# Substitutions in a minibinder against MoaC

The target is cyclic pyranopterin monophosphate synthase MoaC from a Euryarchaeota archaeon.

Target sequence: MDVAGSEDLAEQTSIGIVDIGDKSDADRRAIAVGCLQITKDGMEHVLLGTVAKGDVFEAAKIAGLLAVKATPMTLPHCHPIPIDAAQIEWSIDQVRCVIECSVSVRTRGRTGAEMDALNGLSAALLCIWDMVKPYEKNEHGQYPSTKILDMRIADKQKISSSGD

Starting binder sequence: GSAAARLRRRWGRMKIRIIISDKELAKRAAEYLKRTIRRLAGTDDEDFDYNNEDFSLKFYVENADGDDDDDDDDDDNKYYIDLSVF

Predicted starting complex, target first:
């Protein structure tokens, strides 16, 4: 049996996914932010808890947390990471009719959590859109003013190495 | 709460900040959030303490400027509602 061939074969099978085998563990955090712009009618329903499908922020939190954990299944080049903590924060500005979401993910591992945070953020905002869409549609079934804006990585940190 | 309960909540922790310029809408939104907290806590007690080891609920007002003519200037205020579920 060729031992050298086994090691070479493992390297040869890493197609399109970066080899992170040499990286050390570190505590890592990432924060993604973005916002959903909605109508005045949609905002009133959100603020008063009258969205027909249920509590918007609880549903969107669950959707976001599930998506954080499902990131490598959605983004095929992302390595799976252990999720040590995830937190979702909301800022709702009634005057501008904007719902801002911030998703923070912490991991201890070899790669960062920024794509996991972004994926959770996008799912959370999409969940809200789906729940408020009856209030967003015009008479032709279109969404003339509803949009997701400014999705970005607000912070990405490698805090410490393993054993440090 | 215990340290174990707080660790379990790390996966489900949620913070909400709401900014509203309409005083009556702010009052109604606050009542919705209070009912939501009571439902999550399993109580109907309207004297429930919304600031405990499981929840934090705070309200405050930011005035846009000083006193122009008094009561009618409430429309220039911003009303903040901060909810945390631990």
């Amino acid at each position: 049996m060729d031992v050298a061939g086994s090691e070479d074969l493992a390297e040869q099978t890493s197609i399109g996914i970066v080899d992170i085998g040499d990286k050390s563990d570190a505590d890592r955090r990432a924060i993604a932010v973005g916002c959903l712009q909605i109508t005045k009618d949609g905002m009133e329903h959100v603020l008063l808890g009258t969205v027909a499908k249920g509590d918007v922020f609880e549903a969107a939190k669950i959707a976001g947390l599930l998506a954080v954990k499902a990131t490598p299944m959605t983004l095929p080049h992302c390595h799976p990471i252990p999720i040590d903590a995830a937190q979702i924060e909301w800022s709702i500005d009634q005057v501008r009719c904007v719902i801002e979401c911030s998703v923070s993910v912490r991991t201890r591992g070899r790669t960062g959590a920024e794509m996991d945070a972004l994926n959770g953020l996008s799912a959370a905002l999409l969940c809200i859109w789906d729940m408020v869409k009856p209030y967003e549609k015009n008479e032709h079934g279109q969404y003339p003013s509803t949009k997701i804006l400014d999705m970005r990585i607000a912070d990405k940190q490698k805090i410490s190495s393993s054993g440090d | 709460g215990s340290a174990a309960a707080r660790l379990r909540r790390r996966w489900g922790r949620m913070k909400i900040r709401i900014i509203i310029s309409d005083k009556e809408l702010a009052k109604r939104a606050a009542e919705y959030l209070k009912r939501t907290i009571r439902r999550l806590a399993g109580t109907d007690d309207e004297d429930f303490d919304y600031n405990n080891e499981d929840f934090s609920l705070k309200f405050y007002v930011e005035n846009a400027d000083g006193d122009d003519d008094d009561d009618d200037d409430d429309d220039d205020n911003k009303y903040y509602i901060d909810l945390s579920v631990f």

All structures, and the effect of every sequence change, are computed predictions rather than measurements.

## Round 1: I18F and L25P

With I18F and L25P, predicted affinity is far lower, and the starting design remains the reference. Binder Ile18, in the first strand, packs against target Leu47 and Ile92, while binder Leu25, in the first helix, touches target Leu47, Leu48 and Gln94. The variant has no reliable placement on the target. Phenylalanine may crowd this hydrophobic patch and proline may disrupt the helix, but their effects cannot be separated.

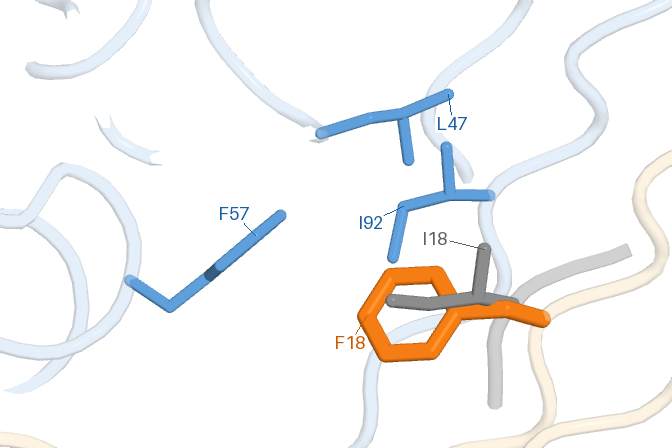
I18F near target Leu47, Phe57 and Ile92, with the variant laid onto the earlier pose (old side chain gray, new one orange, target residues blue). Here and below, any dashes link polar atoms that lie close in one sampled model; the text counts only contacts that most of the models share.

## Round 2: I19S

I19S outperforms the reference in silico and takes its place. Binder Ile19 pairs its backbone with target Ile92 and Gln94, as part of a strand running alongside one of the target's. Serine keeps this pairing and adds a hydrogen bond to the Ile92 backbone. A small hydroxyl can reach polar backbone atoms where isoleucine offers only hydrocarbon, which probably explains the gain.

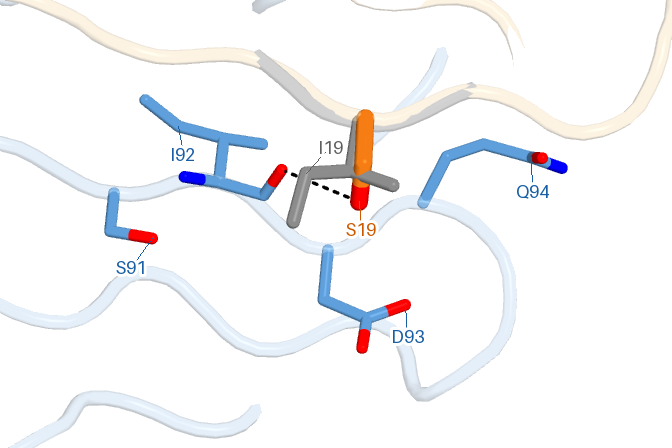
I19S beside target Ser91, Ile92, Asp93 and Gln94.

## Round 3: R13P and R17K

Predicted affinity is higher with R13P and R17K, and both are carried forward. In the loop before the binder's first strand, Arg13 makes a backbone hydrogen bond to target Lys61, which proline only grazes. Lys17 keeps the arginine's backbone pairing with target Trp90 and Ile92.

The new contacts appear nearby: binder Arg10 forms a salt bridge with target Glu58, and binder Trp11 rests against target Asp55. Proline may favor a loop shape that presents these residues, although neither substitution is tested alone.

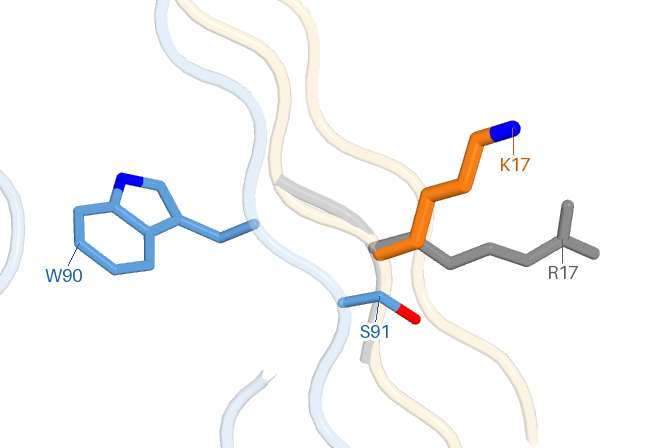
R17K beside target Trp90 and Ser91.

## Round 4: R28Y and R39S

The variant carrying R28Y and R39S underperforms in silico by a wide margin, so the reference stays. Both positions lie in the binder's first helix. Tyr28 lies against target Leu48 as the arginine does, and Ser39 gives up only a faint contact with target Asp55. These small differences hardly explain the drop, though losing positive charge near acidic target residues could contribute.

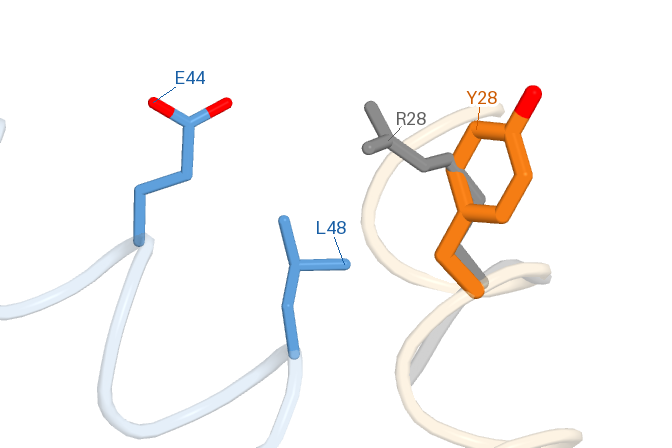
R28Y with target Glu44 and Leu48.

## Round 5: Y32N

Y32N leaves predicted affinity essentially unchanged and is not adopted here. Tyr32, in the binder's first helix, covers target Leu48 and Gly49 and hydrogen bonds to target Asp55. The shorter asparagine still touches Leu48, but its amide bonds to the backbone of target Leu47 instead. Binder Trp11 also loses its contact with Asp55. The new bond may roughly offset the losses.

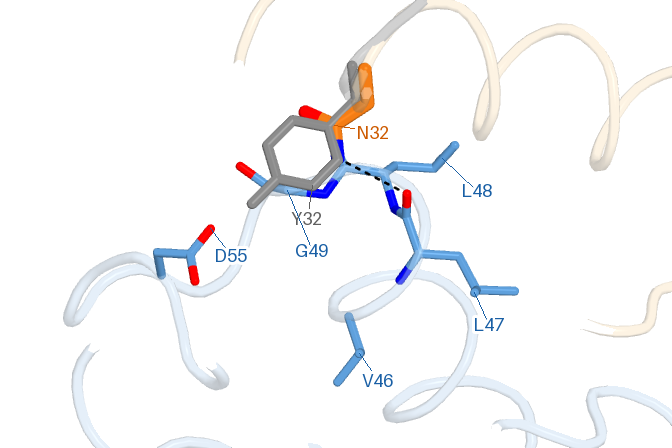
Y32N with target Val46, Leu47, Leu48, Gly49 and Asp55.

## Round 6: G12Y and A29I

G12Y with A29I gives a much lower predicted affinity, and both are discarded. Binder Gly12, in the loop, makes a backbone hydrogen bond to target Lys61, whereas tyrosine merely brushes target Lys61 and Ala86. Neighboring Trp11 loses its contacts with target Asp55, Glu58 and Lys61. In the binder helix, Ile29 touches target Leu47 just as alanine does.

The loop may need a backbone shape that glycine adopts easily, but crowding by isoleucine could also be responsible.

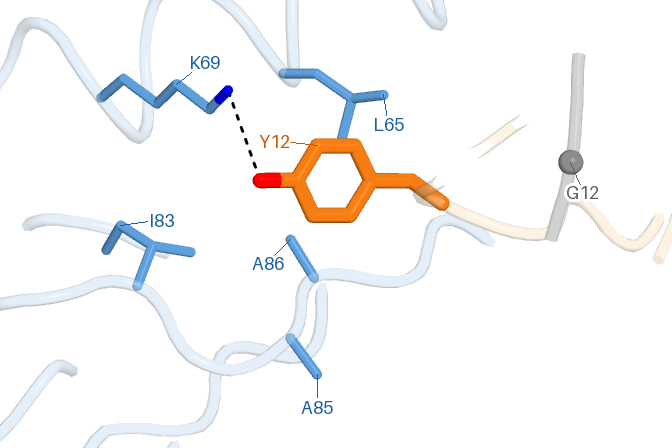
G12Y near target Leu65, Lys69, Ile83, Ala85 and Ala86, with the old binder laid onto the new pose.

## Round 7: Y32N and L33F

Together, Y32N and L33F outperform the reference in silico, and this variant becomes the new reference. Binder Asn32 again bonds to the backbone of target Leu47 and touches Leu48. Next to it in the helix, Leu33 has no consistent target contact, but phenylalanine reaches target Phe57. The gain comes despite losing the contacts of binder Arg10 with target Glu58 and binder Trp11 with target Asp55.

Since Y32N alone is neutral, the credit points to L33F, at least alongside Asn32. The larger aromatic side chain plausibly extends the hydrophobic interface.

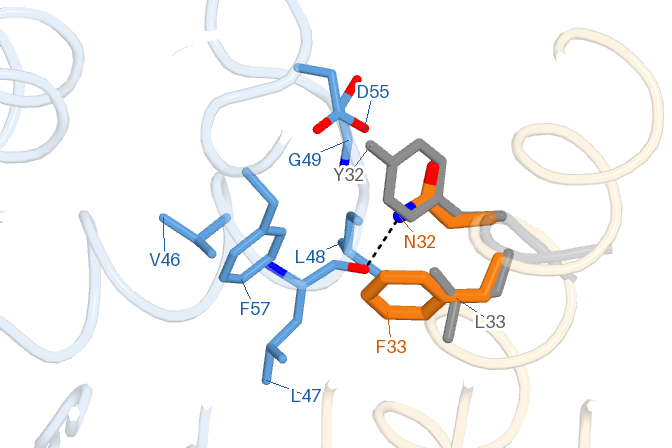
Y32N and L33F with target Val46, Leu47, Leu48, Gly49, Asp55 and Phe57.

## Round 8: K15E and R39Y

Predicted affinity is sharply lower with K15E and R39Y, and neither is kept. Lys15, in the binder strand, lies against target Glu89 and pairs its backbone with target Trp90. In the current reference, binder Arg39 forms salt bridges with target Asp55 and Glu58. Neither replacement holds a lasting contact, and binder Trp11 loses its hydrogen bond to Glu58.

Glutamate may be repelled by Glu89, and tyrosine cannot make the salt bridges. Either could account for the loss.

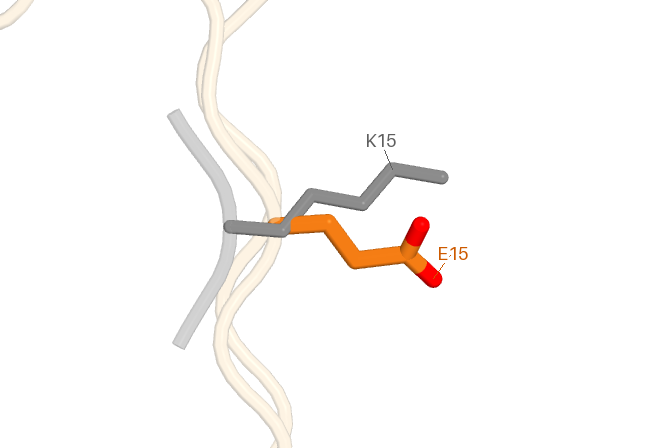
K15E with the old binder laid onto the new pose and no target residue close enough to draw.

## Round 9: S84E

S84E performs on a par with the reference in silico and is not carried forward. Position 84 lies in the binder's third strand, where neither serine nor glutamate engages the target. The added charge seems to matter little away from the interface.

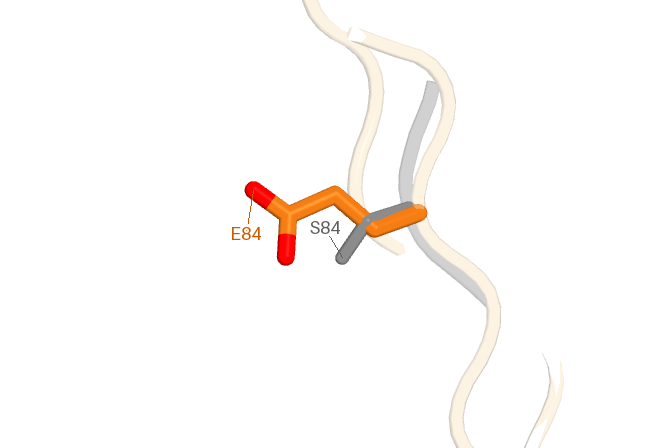
S84E, with no target residue close enough to draw.

## Round 10: E53P and D70E

E53P and D70E make no real difference to predicted affinity, so the reference stands. Both sit in binder loops that have no regular contact with the target before or after. Binder Trp11 loses its hydrogen bond to target Glu58, which suggests that this bond is dispensable on its own.

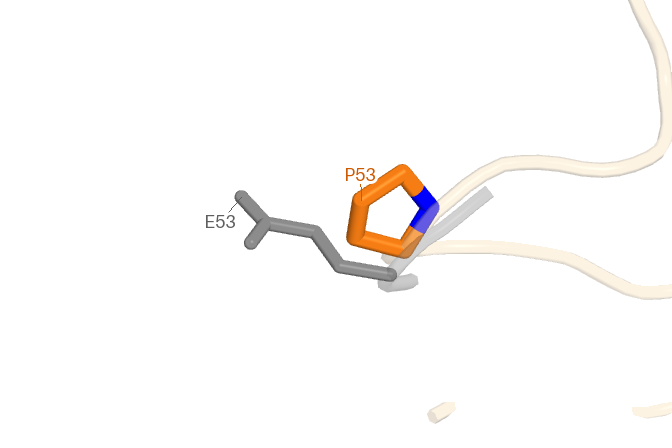
E53P, with no target residue near enough to show.

## Round 11: R28M and N32R

With R28M and N32R, predicted affinity holds about level, and the reference is retained. Binder Met28 keeps the contact with target Leu48 but loses the salt bridge that Arg28 now makes with target Glu44. Binder Arg32 reaches farther than asparagine: it bonds to the backbones of target Val46 and Leu47, lies against Leu48 and Gly49, and forms a salt bridge with Asp55.

Meanwhile, binder Arg39 loses its own bridge to Asp55. The arginines may compete for that partner, so the new contacts could simply replace old ones.

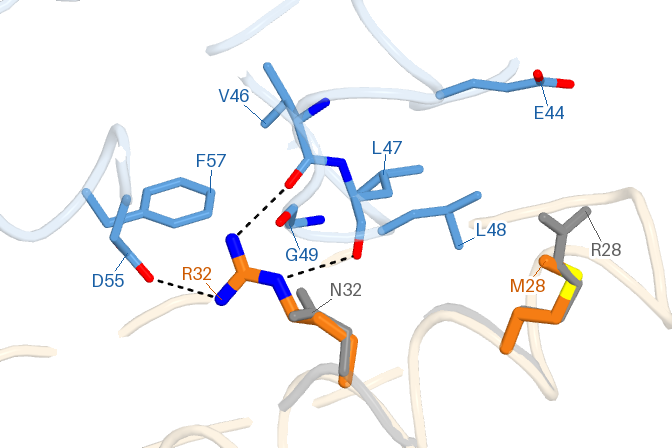
N32R and R28M with target Glu44, Val46, Leu47, Leu48, Gly49, Asp55 and Phe57.

## Round 12: L25V and A29M

L25V and A29M heavily underperform in silico and are dropped. In the reference, binder Leu25 and Ala29 sit a helical turn apart and both meet target Leu47, with Leu25 also reaching Leu48 and Gln94. The variant's position on the target is uncertain. Valine is shorter and less suited to helices, while methionine may overfill the space alanine occupies. As in round 6, a larger residue at 29 accompanies a loss without being isolated.

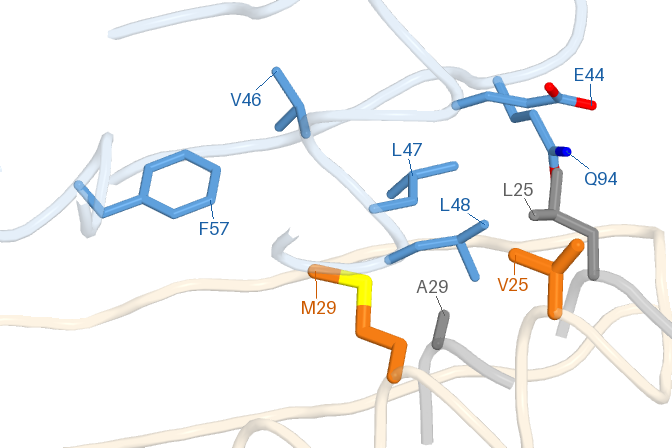
L25V and A29M with target Glu44, Val46, Leu47, Leu48, Phe57 and Gln94.

## Round 13: D75P

Predicted affinity is about the same with D75P, which is not retained. This position is in an aspartate-rich binder loop, and neither residue makes a stable contact with the target. The loop probably accommodates proline's restricted backbone without disturbing the interface.

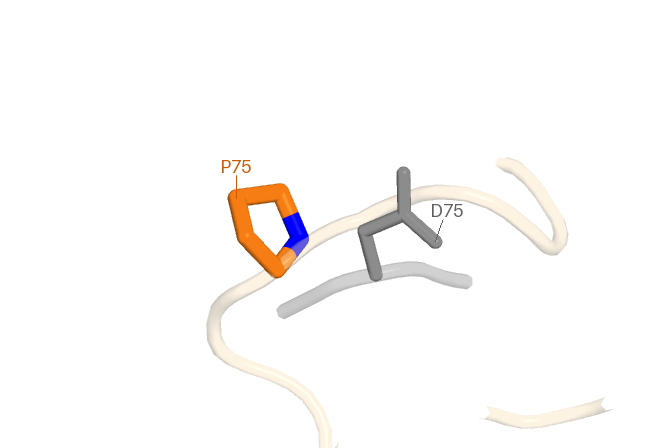
D75P, with no target residue within drawing range.

## Round 14: K15N and K17E

The combination of K15N and K17E has a far lower predicted affinity, leaving the reference in place. Binder Lys15 and Lys17 pair their backbones with the target strand at Trp90 and Ile92, and Lys15 also touches target Glu89. No dependable bound structure emerges for the variant. Although the pairing uses backbone atoms, side chains can still affect it: replacing both lysines, one with an acid, may disfavor approach to a strand bearing Glu89 and Asp93.

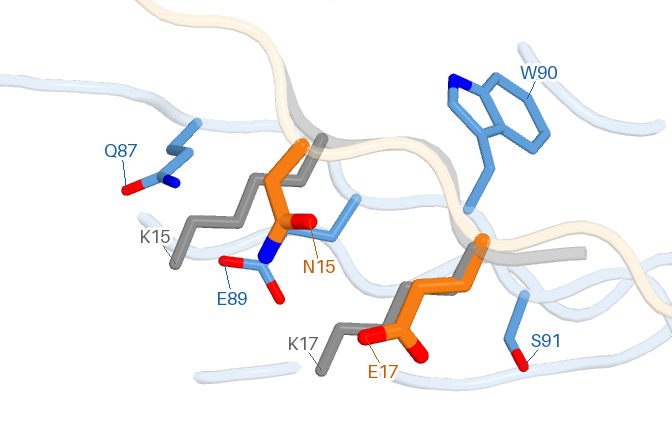
K17E and K15N near target Gln87, Glu89, Trp90 and Ser91, with the variant laid onto the earlier pose.

## Round 15: I16Y and R39Y

I16Y paired with R39Y underperforms badly in silico, and the reference is unchanged. In the binder strand, Tyr16 touches target Phe57 and Trp90 as isoleucine does. Around it, however, binder Met14, Ile18 and Phe33 lose their contacts with target Trp90, Leu47 and Phe57, respectively. Binder Tyr39 again forfeits the salt bridges to target Asp55 and Glu58.

The bulky ring at 16 may wedge the surfaces apart, but R39Y also appears in round 8's loss, so the cause remains open.

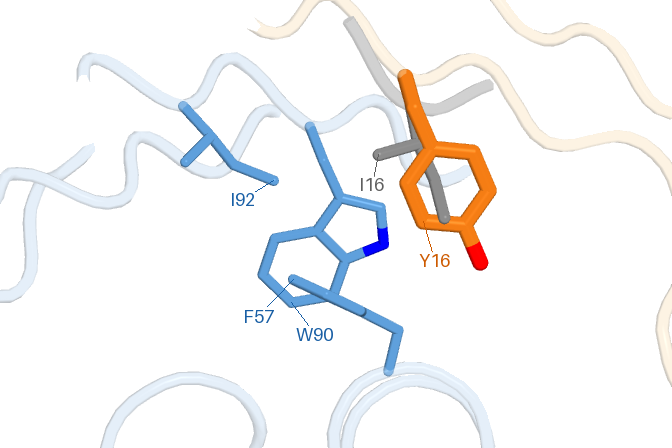
I16Y with target Phe57, Trp90 and Ile92.

## Round 16: W11H and F33R

Predicted affinity is much lower with W11H and F33R, and neither is adopted. Binder Trp11 rests against and hydrogen bonds to target Glu58, with its backbone bonded to target Lys61, while binder Phe33 meets target Phe57. The variant cannot be placed on the target with confidence. Histidine offers less surface than tryptophan, and arginine brings charge to a hydrophobic contact. The second explanation fits round 7, though either substitution could contribute.

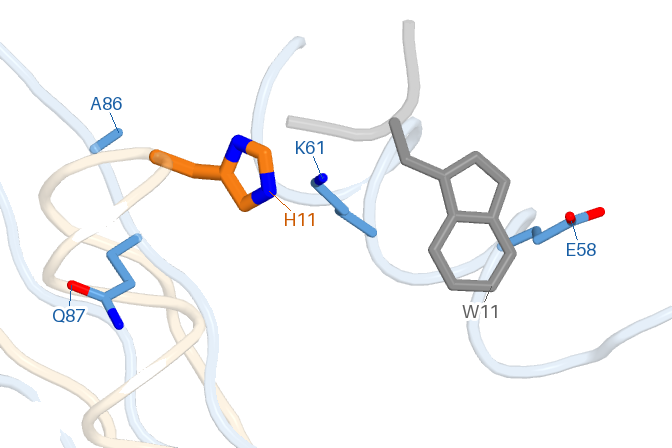
W11H near target Glu58, Lys61, Ala86 and Gln87, with the variant laid onto the earlier pose.

## The resulting design

The best design is the reference from round 7, carrying R13P, R17K, I19S, Y32N and L33F. Its predicted affinity is far higher than the starting design's, and its interface is modelled with confidence.

Final binder sequence: GSAAARLRRRWGPMKIKISISDKELAKRAAENFKRTIRRLAGTDDEDFDYNNEDFSLKFYVENADGDDDDDDDDDDNKYYIDLSVF

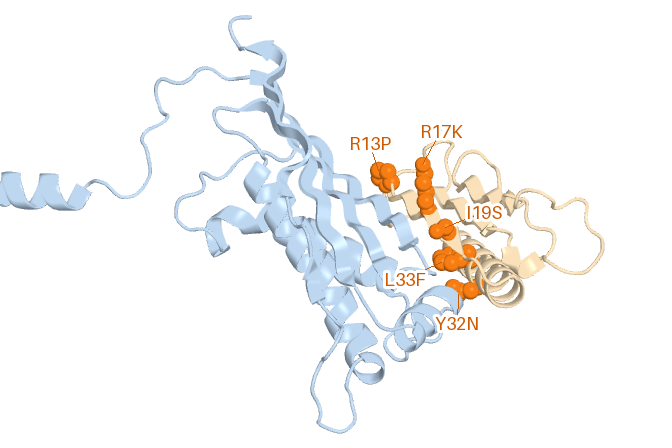
The whole final complex, with the target pale blue, the binder pale orange and side chains that differ from the start as orange spheres.

## What this target wants from a binder

The predictions favor a binder strand paired with target Trp90, Ile92 and Gln94, with a small hydroxyl at binder position 19. Beside it, binder Met14, Ile16, Ile18, Ile20, Leu25, Ala29 and Phe33 cover the largely hydrophobic surface of target Leu47, Leu48, Phe57, Trp90 and Ile92. An aromatic ring suits position 33, while 16, 18 and 29 seem best kept at their present size.

Around this core, the predictions favor binder Lys15 near target Glu89, lysine at 17, and binder Arg39 facing target Asp55 and Glu58. They also favor the binder's Trp11–Gly12–Pro13 loop beside target Glu58 and Lys61. Position 32 tolerates tyrosine, asparagine or, alongside Met28, arginine, and the substitutions tried away from the interface change little.

The changes to avoid are replacing Leu25 or Gly12, overfilling the core or adding charge to it, and removing positive charge from positions 15, 17 and 39. These cautions all come from paired substitutions, so each is an inference about the individual position.